An antibody Fv against a DUF3253 domain-containing protein

This site asks a binder to cover small nonpolar patches set among charged side chains, which are costly to take out of water without a polar partner. It spans a helical face, neighboring strands and loops of a DUF3253 domain-containing protein from Pseudomonadota. All structures and binding outcomes here are computed predictions, and none comes from an experiment.

Target sequence: MIDSDPIDRISAAIMDYLAIRPQAADSLEGIHHWWINWAGQEAPLEMTQLALESLAAKGQLQVRLLAGREIWSRAPAKQG

Starting Fv: VH: EVQLQQSGPVLVKPGASVKISCKASGYTFTSHAMHWVRQSNGKSLEWIGRIFTLSGATSYKHNFKDKASLTVDKSSSTAYMELHSLTSEDSAVYYCARANFDYWGQGTTLTVSS VL: QAVVTQESALTTSPGETVTLTCRSSTGAVTEEQNPNWVQEKPDHLFTGLIAGTSYRLPGVPARFSGSLIGDKAALTITGAQTEDEAIYFCALGFNTVTVFGGGTKLTVL

The predicted pose of the binder on its target:
């Protein structure tokens, strides 16, 4: 049995959701509640924030301010 | 009231390293990333990097990747930038700015003697 | 490497409408570049004006607005005031990095 970092598992769930819905975008809370299947084992919201930050630092996600809310989505194709 | 208070001016010799602090107050520190920017010649702004304050994850402009190291201390709500291998070309005013660039620190003047 | 270009200087008069622009060397500016506008007043007083193309940050006067015009991000000051004399920077995001424009010196006479 391989122990997975909980952040790595949450990150994979987020990217799996985007693989099916590549145009999806939502807030931290929306992603936490609607993109991740917790199967009755919901992690604290901060664990989802850690995963989003890691993915964005790697260039896999972007975060933008839309209508006063931080919205996370798939990063665009590289430019410049 | 959101405030970003930076450490005071620094004068160093070439080759030195310095660590600049940016203490945040008036908001939840981990709710916003922190950017670092420098201004040379009193005009141009150069983005150095950003740190996500909950995780500590960083991104840097290519030319600053080996020059700057960004860290945070969540318990004191303080962001840090360490600058390495300083030359006179690094003399500038360095700013921290909260994500979305809404609030800025007062700036830290770095002078590297020639 | 992306270059972000702004007008170097613009002059306007109190009560006039002036628009500052922000162009990317990589192509059209869209919401994906997360355009931000920042004001610098004398003695290095920096404040944010606009984030995410058009979101006016709290406390920013209503005369400031942000938009996309053609292939550029734009900052419009509707009814400029003498205290709006400042340097205005745009910032555009390119994946994990941010690039500032050279700044526009706005003179209000």
């Amino acid at each position: 049995m391989i122990d997975s970092d909980p952040i790595d598992r949450i990150s994979a769930a987020i990217m799996d959701y985007l693989a099916i819905r590549p145009q999806a975008a939502d807030s931290l809370e929306g992603i936490h509640h609607w993109w991740i299947n917790w199967a009755g084992q919901e992690a604290p919201l901060e664990m989802t924030q850690l995963a989003l930050e890691s993915l964005a630092a790697k260039g896999q996600l972007q975060v933008r301010l839309l209508a006063g809310r931080e919205i996370w989505s798939r990063a665009p194709a590289k430019q410049g | 009231e959101v405030q970003l208070q930076q450490s005071g001016p620094v004068l160093v010799k070439p080759g030195a390293s310095v660590k600049i602090s940016c203490k945040a107050s008036g908001y939840t520190f981990t709710s916003h990333a922190m950017h670092w920017v420098r201004q040379s010649n009193g005009k141009s702004l150069e983005w150095i990097g950003r740190i996500f304050t909950l995780s500590g994850a960083t991104s840097y402009k290519h030319n600053f990747k080996d020059k700057a190291s960004l860290t945070v201390d969540k318990s004191s709500s303080t962001a840090y930038m360490e600058l390495h291998s300083l030359t006179s070309e690094d003399s500038a005013v360095y700013y921290c700015a909260r994500a979305n660039f809404d609030y800025w620190g007062q700036g830290t003047t770095l002078t590297v003697s020639s | 490497q992306a270059v972000v270009t702004q007008e170097s200087a613009l002059t306007t008069s109190p009560g006039e409408t002036v628009t500052l622009t922000c162009r990317s060397s990589t192509g059209a500016v869209t919401e994906e570049q997360n355009p931000n506008w920042v004001q610098e007043k004398p003695d290095h007083l920096f404040t944010g004006l606009i984030a995410g193309t058009s979101y006016r940050l709290p406390g920013v006067p209503a005369r400031f607005s942000g938009s996309l015009i053609g292939d550029k991000a734009a900052l419009t000051i509707t009814g400029a005031q003498t205290e709006d004399e400042a340097i205005y920077f745009c910032a555009l995001g390119f994946n994990t990095v941010t690039v500032f424009g050279g700044g526009t010196k706005l003179t209000v006479l």

Numbering is sequential along each chain. H: and L: mark the binder's heavy and light chains, and unprefixed residues belong to the target. At the start, CDR-H2 lies against the helix running through Glu46 to Ala57, while CDR-H3 and the light chain meet Arg64, Leu65 and the loops.

The first candidate is H:N100H, in CDR-H3, where the asparagine rests against Leu65. The predicted verdict is a large gain, and the change is carried forward. Histidine keeps Leu65, adds packing against Arg64 and hydrogen-bonds to Glu70. Its ring probably suits this mixed surface because it offers both a flat face and a polar edge.

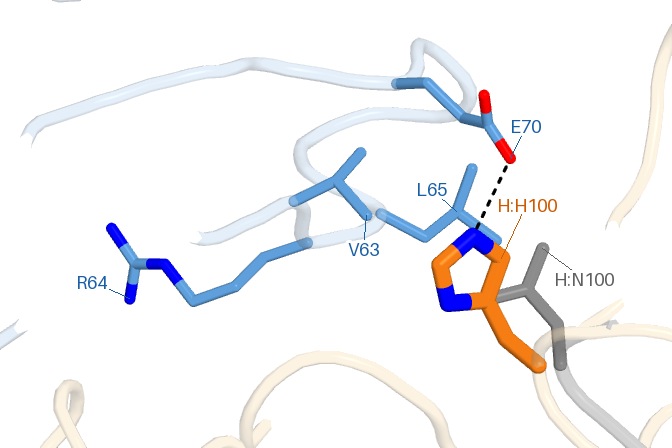
H:N100H beside Arg64, Leu65 and Glu70, with the old side chain gray, the new one orange and target residues blue. In every panel, a dashed line is a polar contact in that particular model; the text follows the consensus of the predictions, so the two can differ.

H:H100Y + L:L57A replaces that histidine and trims a CDR-L2 leucine that grazes Leu65. Computationally, this binder compares very unfavorably with the best design so far. No reliable pose emerges. Tyrosine may be too long to reproduce the bond to Glu70, though the leucine change could also contribute.

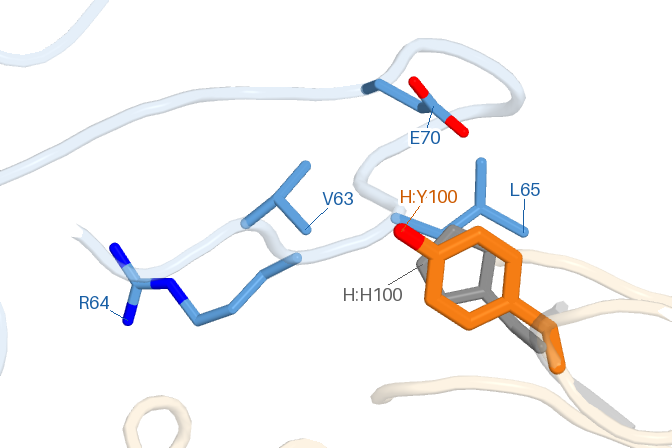
H:H100Y with Arg64, Leu65 and Glu70.

H:L54M + L:F94I alters a CDR-H2 leucine lying on Glu46, Gln49 and Leu50, and a CDR-L3 phenylalanine that brushes Gln79. The pair makes for a worse predicted binder. Methionine covers the same residues, isoleucine finds no lasting contact, and CDR-L3 adjusts: L:Thr96 replaces L:Asn95 on Gly59, and L:Asn95 bonds to the Gln79 backbone. Either methionine's flexibility or this rearrangement could be the cost.

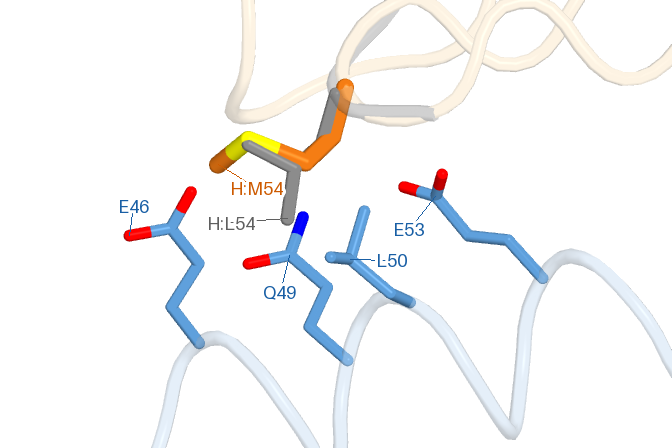
H:L54M with Glu46, Gln49 and Leu50.

L:Y55T shrinks the CDR-L2 tyrosine that covers Leu65, Ala67 and Gly68. In the model it performs like the best design so far, and the tyrosine stays. Threonine gives up Gly68 but keeps the other packing and hydrogen-bonds to the Ala67 backbone, while H:His100 settles against Glu70. The new interactions plausibly offset the lost ring.

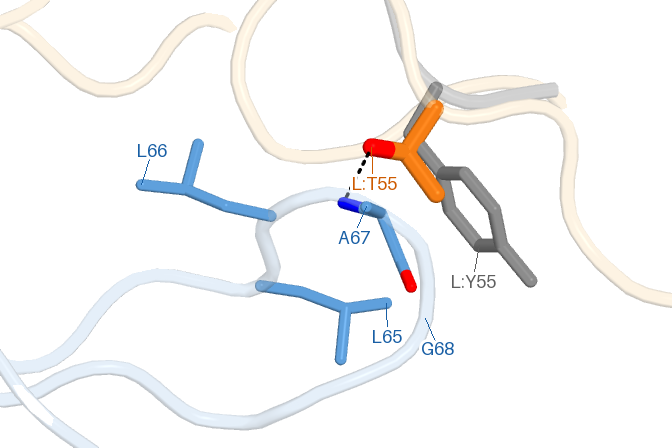
L:Y55T with Leu65, Ala67 and Gly68.

L:T96H enlarges a CDR-L3 threonine that skims the end of the helix, from Ala56 to Gly59. The computed verdict is a large loss. Histidine does pack on Gly59, so the contacts alone do not explain it. The ring may crowd the loop or be buried without a polar partner.

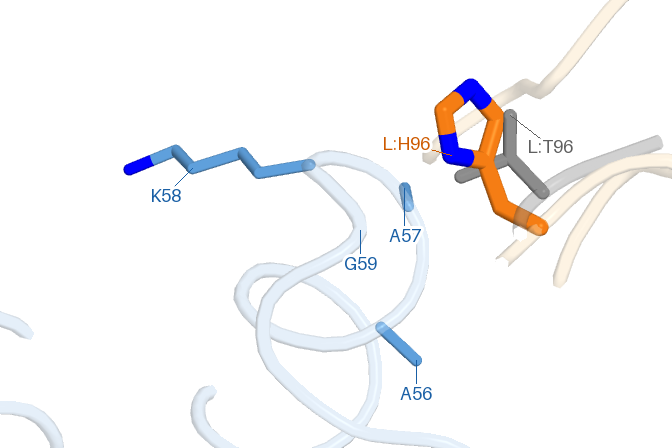
L:T96H with Ala56, Ala57, Lys58 and Gly59.

H:H100G + L:Y55F removes the histidine ring from Arg64, Leu65 and Glu70, and the hydroxyl from the tyrosine over Leu65, Ala67 and Gly68. Predicted binding is much less favorable than for the best design so far, and the complex cannot be placed with confidence. Losing the histidine is the likelier cause given its earlier benefit, but the changes are not separated.

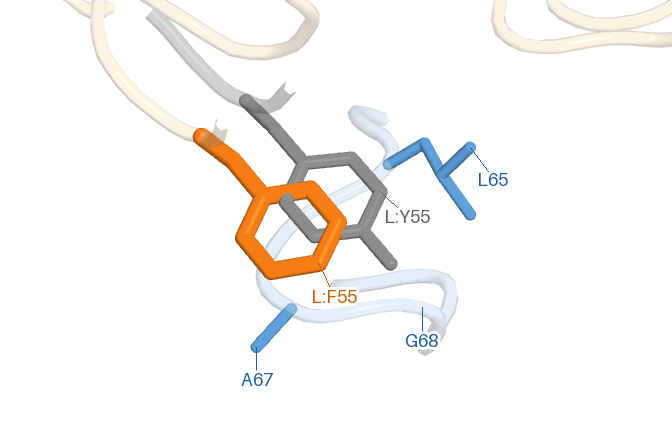
L:Y55F with Leu65, Ala67 and Gly68.

H:S55R + L:E31Y changes a CDR-H2 serine that bonds to Glu53 through both backbone and side chain, and a CDR-L1 glutamate whose backbone bonds to Arg64. The result is a far worse modelled binder, with no trustworthy pose. Arginine complements Glu53 in charge but may not fit where serine sits so close. The tyrosine also removes a negative charge near Arg64.

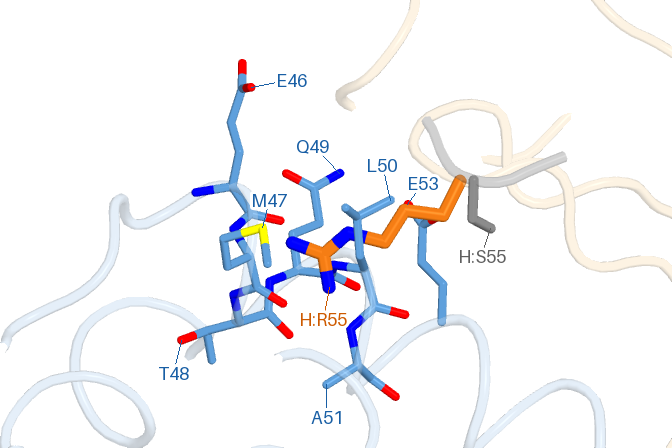
H:S55R laid onto the earlier design's pose, with Gln49, Leu50 and Glu53.

H:L54T + L:N34S shortens the leucine on Glu46, Gln49 and Leu50, and a CDR-L1 asparagine that leans on Arg64. This candidate is predicted to fall far short of the best design so far. Serine still meets Arg64, but threonine trades the leucine's packing for a hydrogen bond to Glu53. The H:Thr30 bond to Gln49 also goes, as does packing of H:Phe52 on Ala57 and H:His100 on Arg64. That suggests a loosened heavy chain, though either change may contribute.

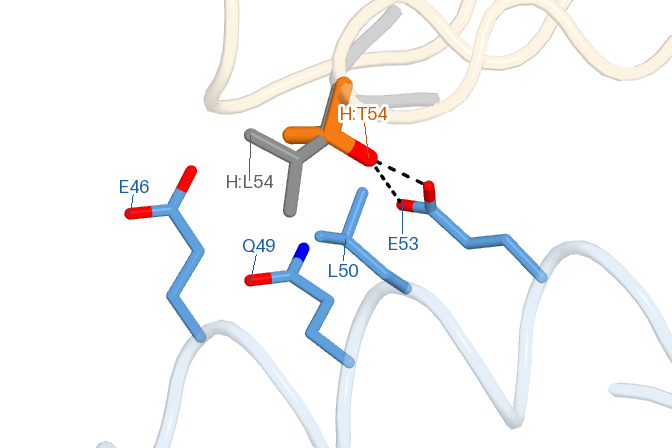
H:L54T with Glu46, Gln49, Leu50 and Glu53.

H:S31R + L:E32I + L:N95Q changes a CDR-H1 serine at the fringe of Glu70, a CDR-L1 glutamate against Pro76 and the CDR-L3 asparagine on Gly59. The prediction is a large loss, without a dependable pose. Longer or branched side chains may crowd these close approaches, but none can be singled out.

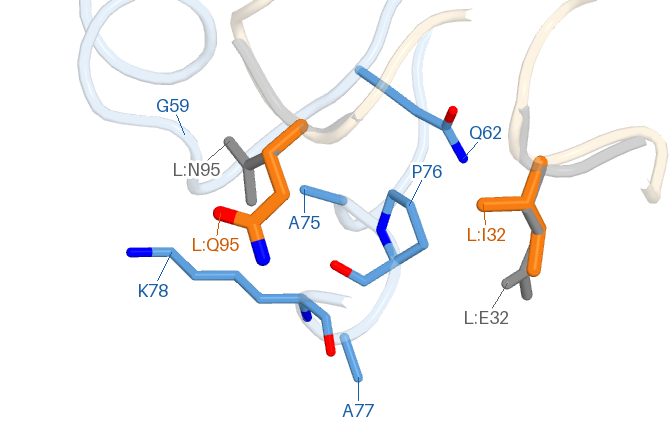
L:E32I and L:N95Q laid onto the earlier design's pose, with Gly59, Gln62 and Pro76.

L:N34S + L:Y55D again shortens the asparagine on Arg64, now with an acid replacing the tyrosine over Leu65, Ala67 and Gly68. Computed binding is less favorable than for the best design so far. Serine keeps Arg64, and aspartate bonds to the backbone of Ala67 and Gly68, but the tyrosine's packing disappears, along with a bond from L:Thr26 to Gln79. Threonine retained Leu65 from this position, so uncovering it may matter, although L:N34S could share the cost.

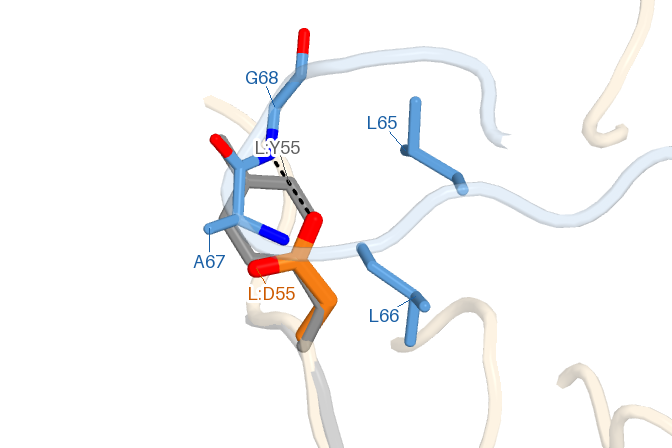
L:Y55D with Leu65, Ala67 and Gly68.

H:R50Y + L:E32S replaces a CDR-H2 arginine lightly touching Ala56 and Ala57, and the glutamate against Pro76. Together they make for a better predicted binder, and both are carried forward. Tyrosine remains peripheral, while serine keeps Pro76 and bonds through its backbone to Gln62. L:Asn95 gains a bond to the Pro76 backbone, and H:His100 packs on Glu70. A smaller, uncharged residue may let the light chain sit closer, though the pair is assessed only together.

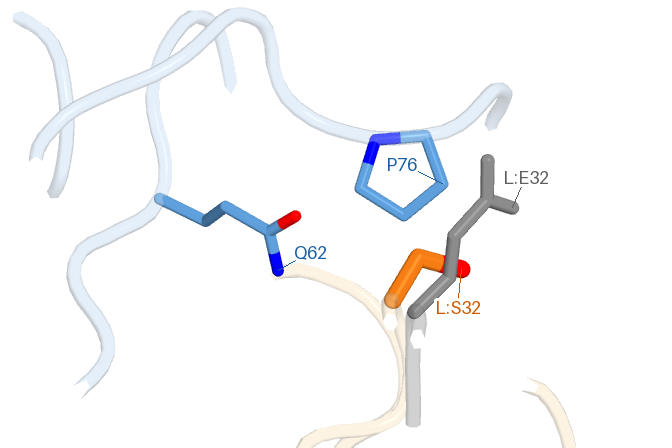
L:E32S with Gln62 and Pro76.

H:A99E puts an acid beside H:His100, replacing an alanine with no lasting target contact. It is predicted to underperform the best design so far by a wide margin. Glutamate only grazes Val63, while packing is lost between H:His100 and Glu70 and between framework residue L:Ala51 and Leu65. Extra bulk and a negative charge near Glu70 probably disturb this patch.

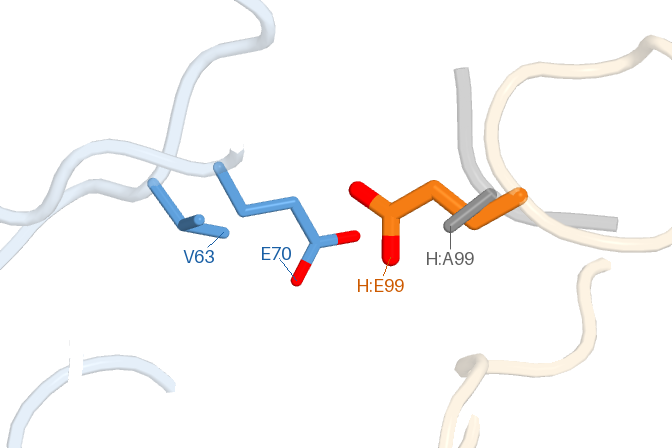
H:A99E with Val63 and Glu70.

H:T58S + L:G52L changes a CDR-H2 threonine at the edge of Ala57 and a CDR-L2 glycine just reaching Leu65 and Leu66. The modelled verdict is a large loss, with the pose left uncertain. Leucine is the more drastic substitution and may lack room or strain the loop, but its effect is not isolated.

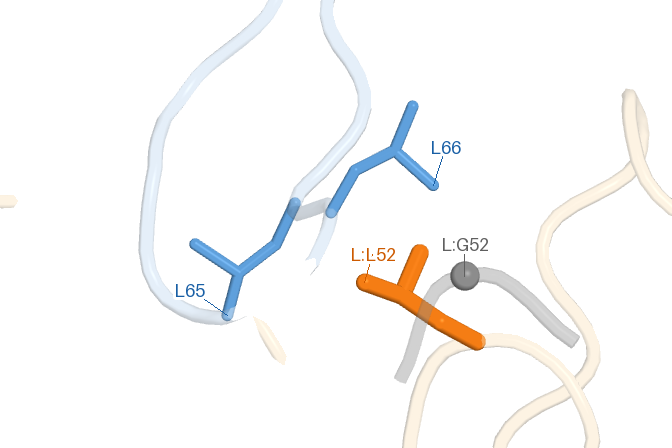
L:G52L with Leu65 and Leu66.

H:H32G + H:Y50R + L:V97T restores the arginine near Ala56 and Ala57, and changes a CDR-H1 histidine and a CDR-L3 valine that make no persistent target contact. Computationally, this binder compares favorably with the best design so far, and all three changes are kept. Glycine brushes Glu70, arginine stays peripheral, threonine makes no steady contact, and H:Phe52 loses Ala57. These contacts do not explain the gain, which may come from how the loops settle.

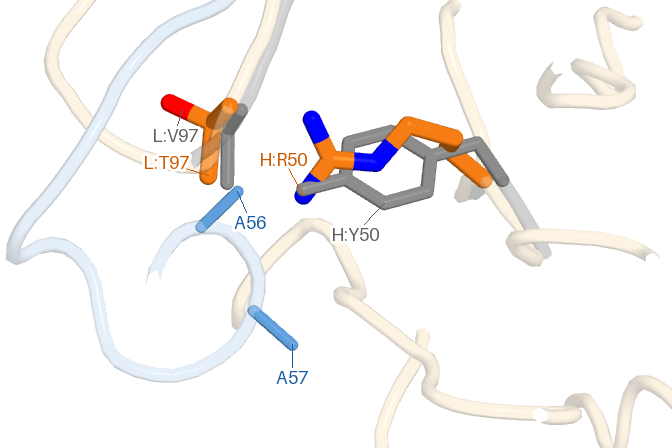
H:Y50R and L:V97T, with Ala56 and Ala57.

L:T26A + L:S32P changes CDR-L1 residues that rest on Gln79 and Pro76, respectively. Predicted binding is essentially unchanged, and neither change is adopted. Alanine only just reaches Gln79, while proline keeps Pro76. This edge seems tolerant of these compact side chains.

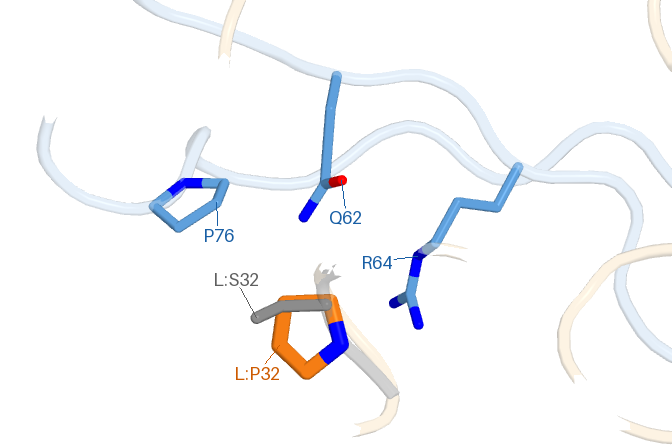
L:S32P with Gln62, Arg64 and Pro76.

H:S59Y + L:Y55I enlarges a CDR-H2 serine bordering Ala57 and replaces the tyrosine over Leu65, Ala67 and Gly68. The model has it performing far below the best design so far, with no convincing pose. Isoleucine lacks the hydroxyl of the tolerated threonine, but crowding by the new heavy-chain tyrosine is also plausible.

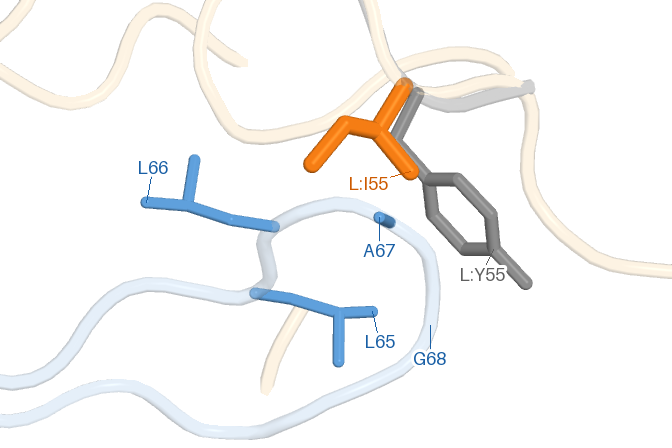
L:Y55I laid onto the earlier design's pose, with Leu65, Ala67 and Gly68.

H:R50N + L:N34V + L:Y55W alters the arginine near Ala56 and Ala57, the asparagine on Arg64 and the same light-chain tyrosine. The computed verdict is a large loss, and no pose is secure. Valine removes polarity beside Arg64 and tryptophan adds bulk at the loop, but the cause cannot be assigned.

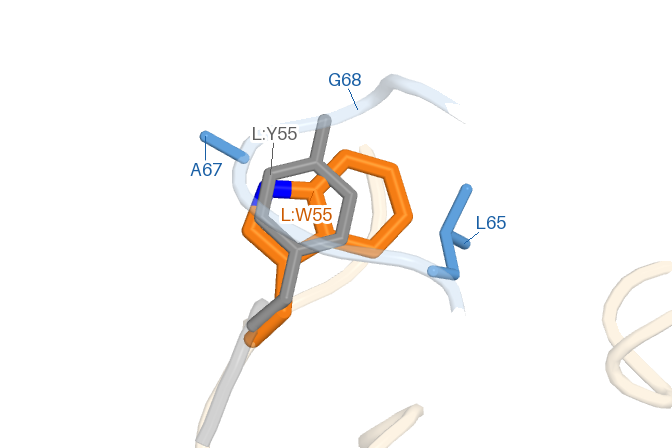
L:Y55W with Leu65, Ala67 and Gly68.

H:T30V + L:S32M changes the CDR-H1 threonine whose backbone bonds to Gln49, and the serine on Pro76. Predicted binding is much less favorable than for the best design so far. The pose shifts, leaving valine skimming Leu65 and Glu70 and methionine against Ala43. Methionine may be too large for the original seat, or the threonine hydroxyl may have supported its loop.

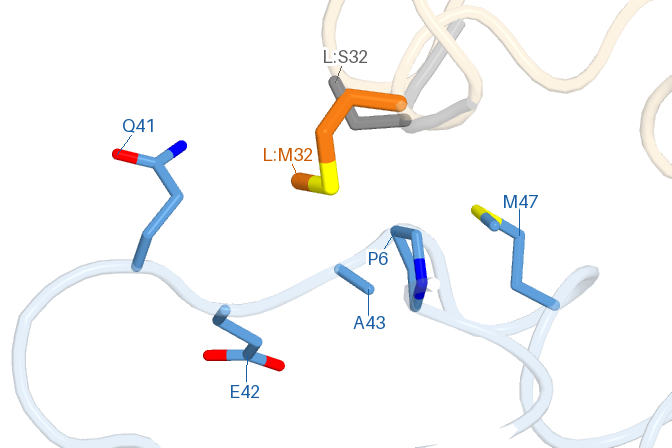
L:S32M, with the old binder laid onto the new pose, near Gln41, Glu42 and Ala43.

The best design overall is the one reached with H:H32G + H:Y50R + L:V97T. Relative to the start it carries H:H32G + H:N100H + L:E32S + L:V97T, and it is predicted to bind far better, with a confidently modelled interface.

Final Fv: VH: EVQLQQSGPVLVKPGASVKISCKASGYTFTSGAMHWVRQSNGKSLEWIGRIFTLSGATSYKHNFKDKASLTVDKSSSTAYMELHSLTSEDSAVYYCARAHFDYWGQGTTLTVSS VL: QAVVTQESALTTSPGETVTLTCRSSTGAVTESQNPNWVQEKPDHLFTGLIAGTSYRLPGVPARFSGSLIGDKAALTITGAQTEDEAIYFCALGFNTTTVFGGGTKLTVL

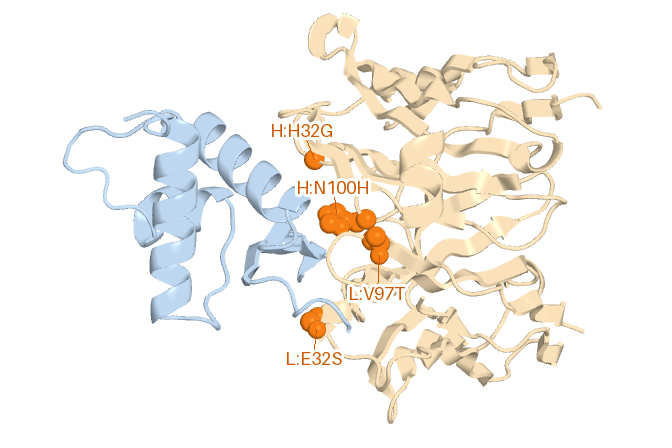
The final complex, with the target pale blue, the binder pale orange and side chains that differ from the start as orange spheres.

The predictions favor a binder that holds the helix and the strands together. The clearest preference is for H:His100, packing on Arg64 and Leu65 while bonding to Glu70, with a small, uncharged H:Ala99 beside it. On the helix, the favored design uses an aromatic H:Phe52 over Glu53, Ala56 and nearby Trp72, a nonpolar H:Leu54 against Leu50, a small polar H:Ser55 at Glu53, and the H:Thr30 backbone at Gln49.

In the light chain, the predictions favor keeping Leu65 covered, by L:Ala51 and by either L:Tyr55 or a threonine there. Polar L:Asn34 and the L:Glu31 backbone attend to Arg64. Compact L:Ser32 suits Pro76, and L:Asn95 bonds to the backbone of Gly59 and Pro76.

The changes to avoid most clearly are glutamate at H:99 and histidine at L:96, each strongly disfavored alone. Larger residues at H:55, H:59 and L:52, and polar replacements that give up packing at H:54 or L:55, also fare poorly in the models, though only in combinations.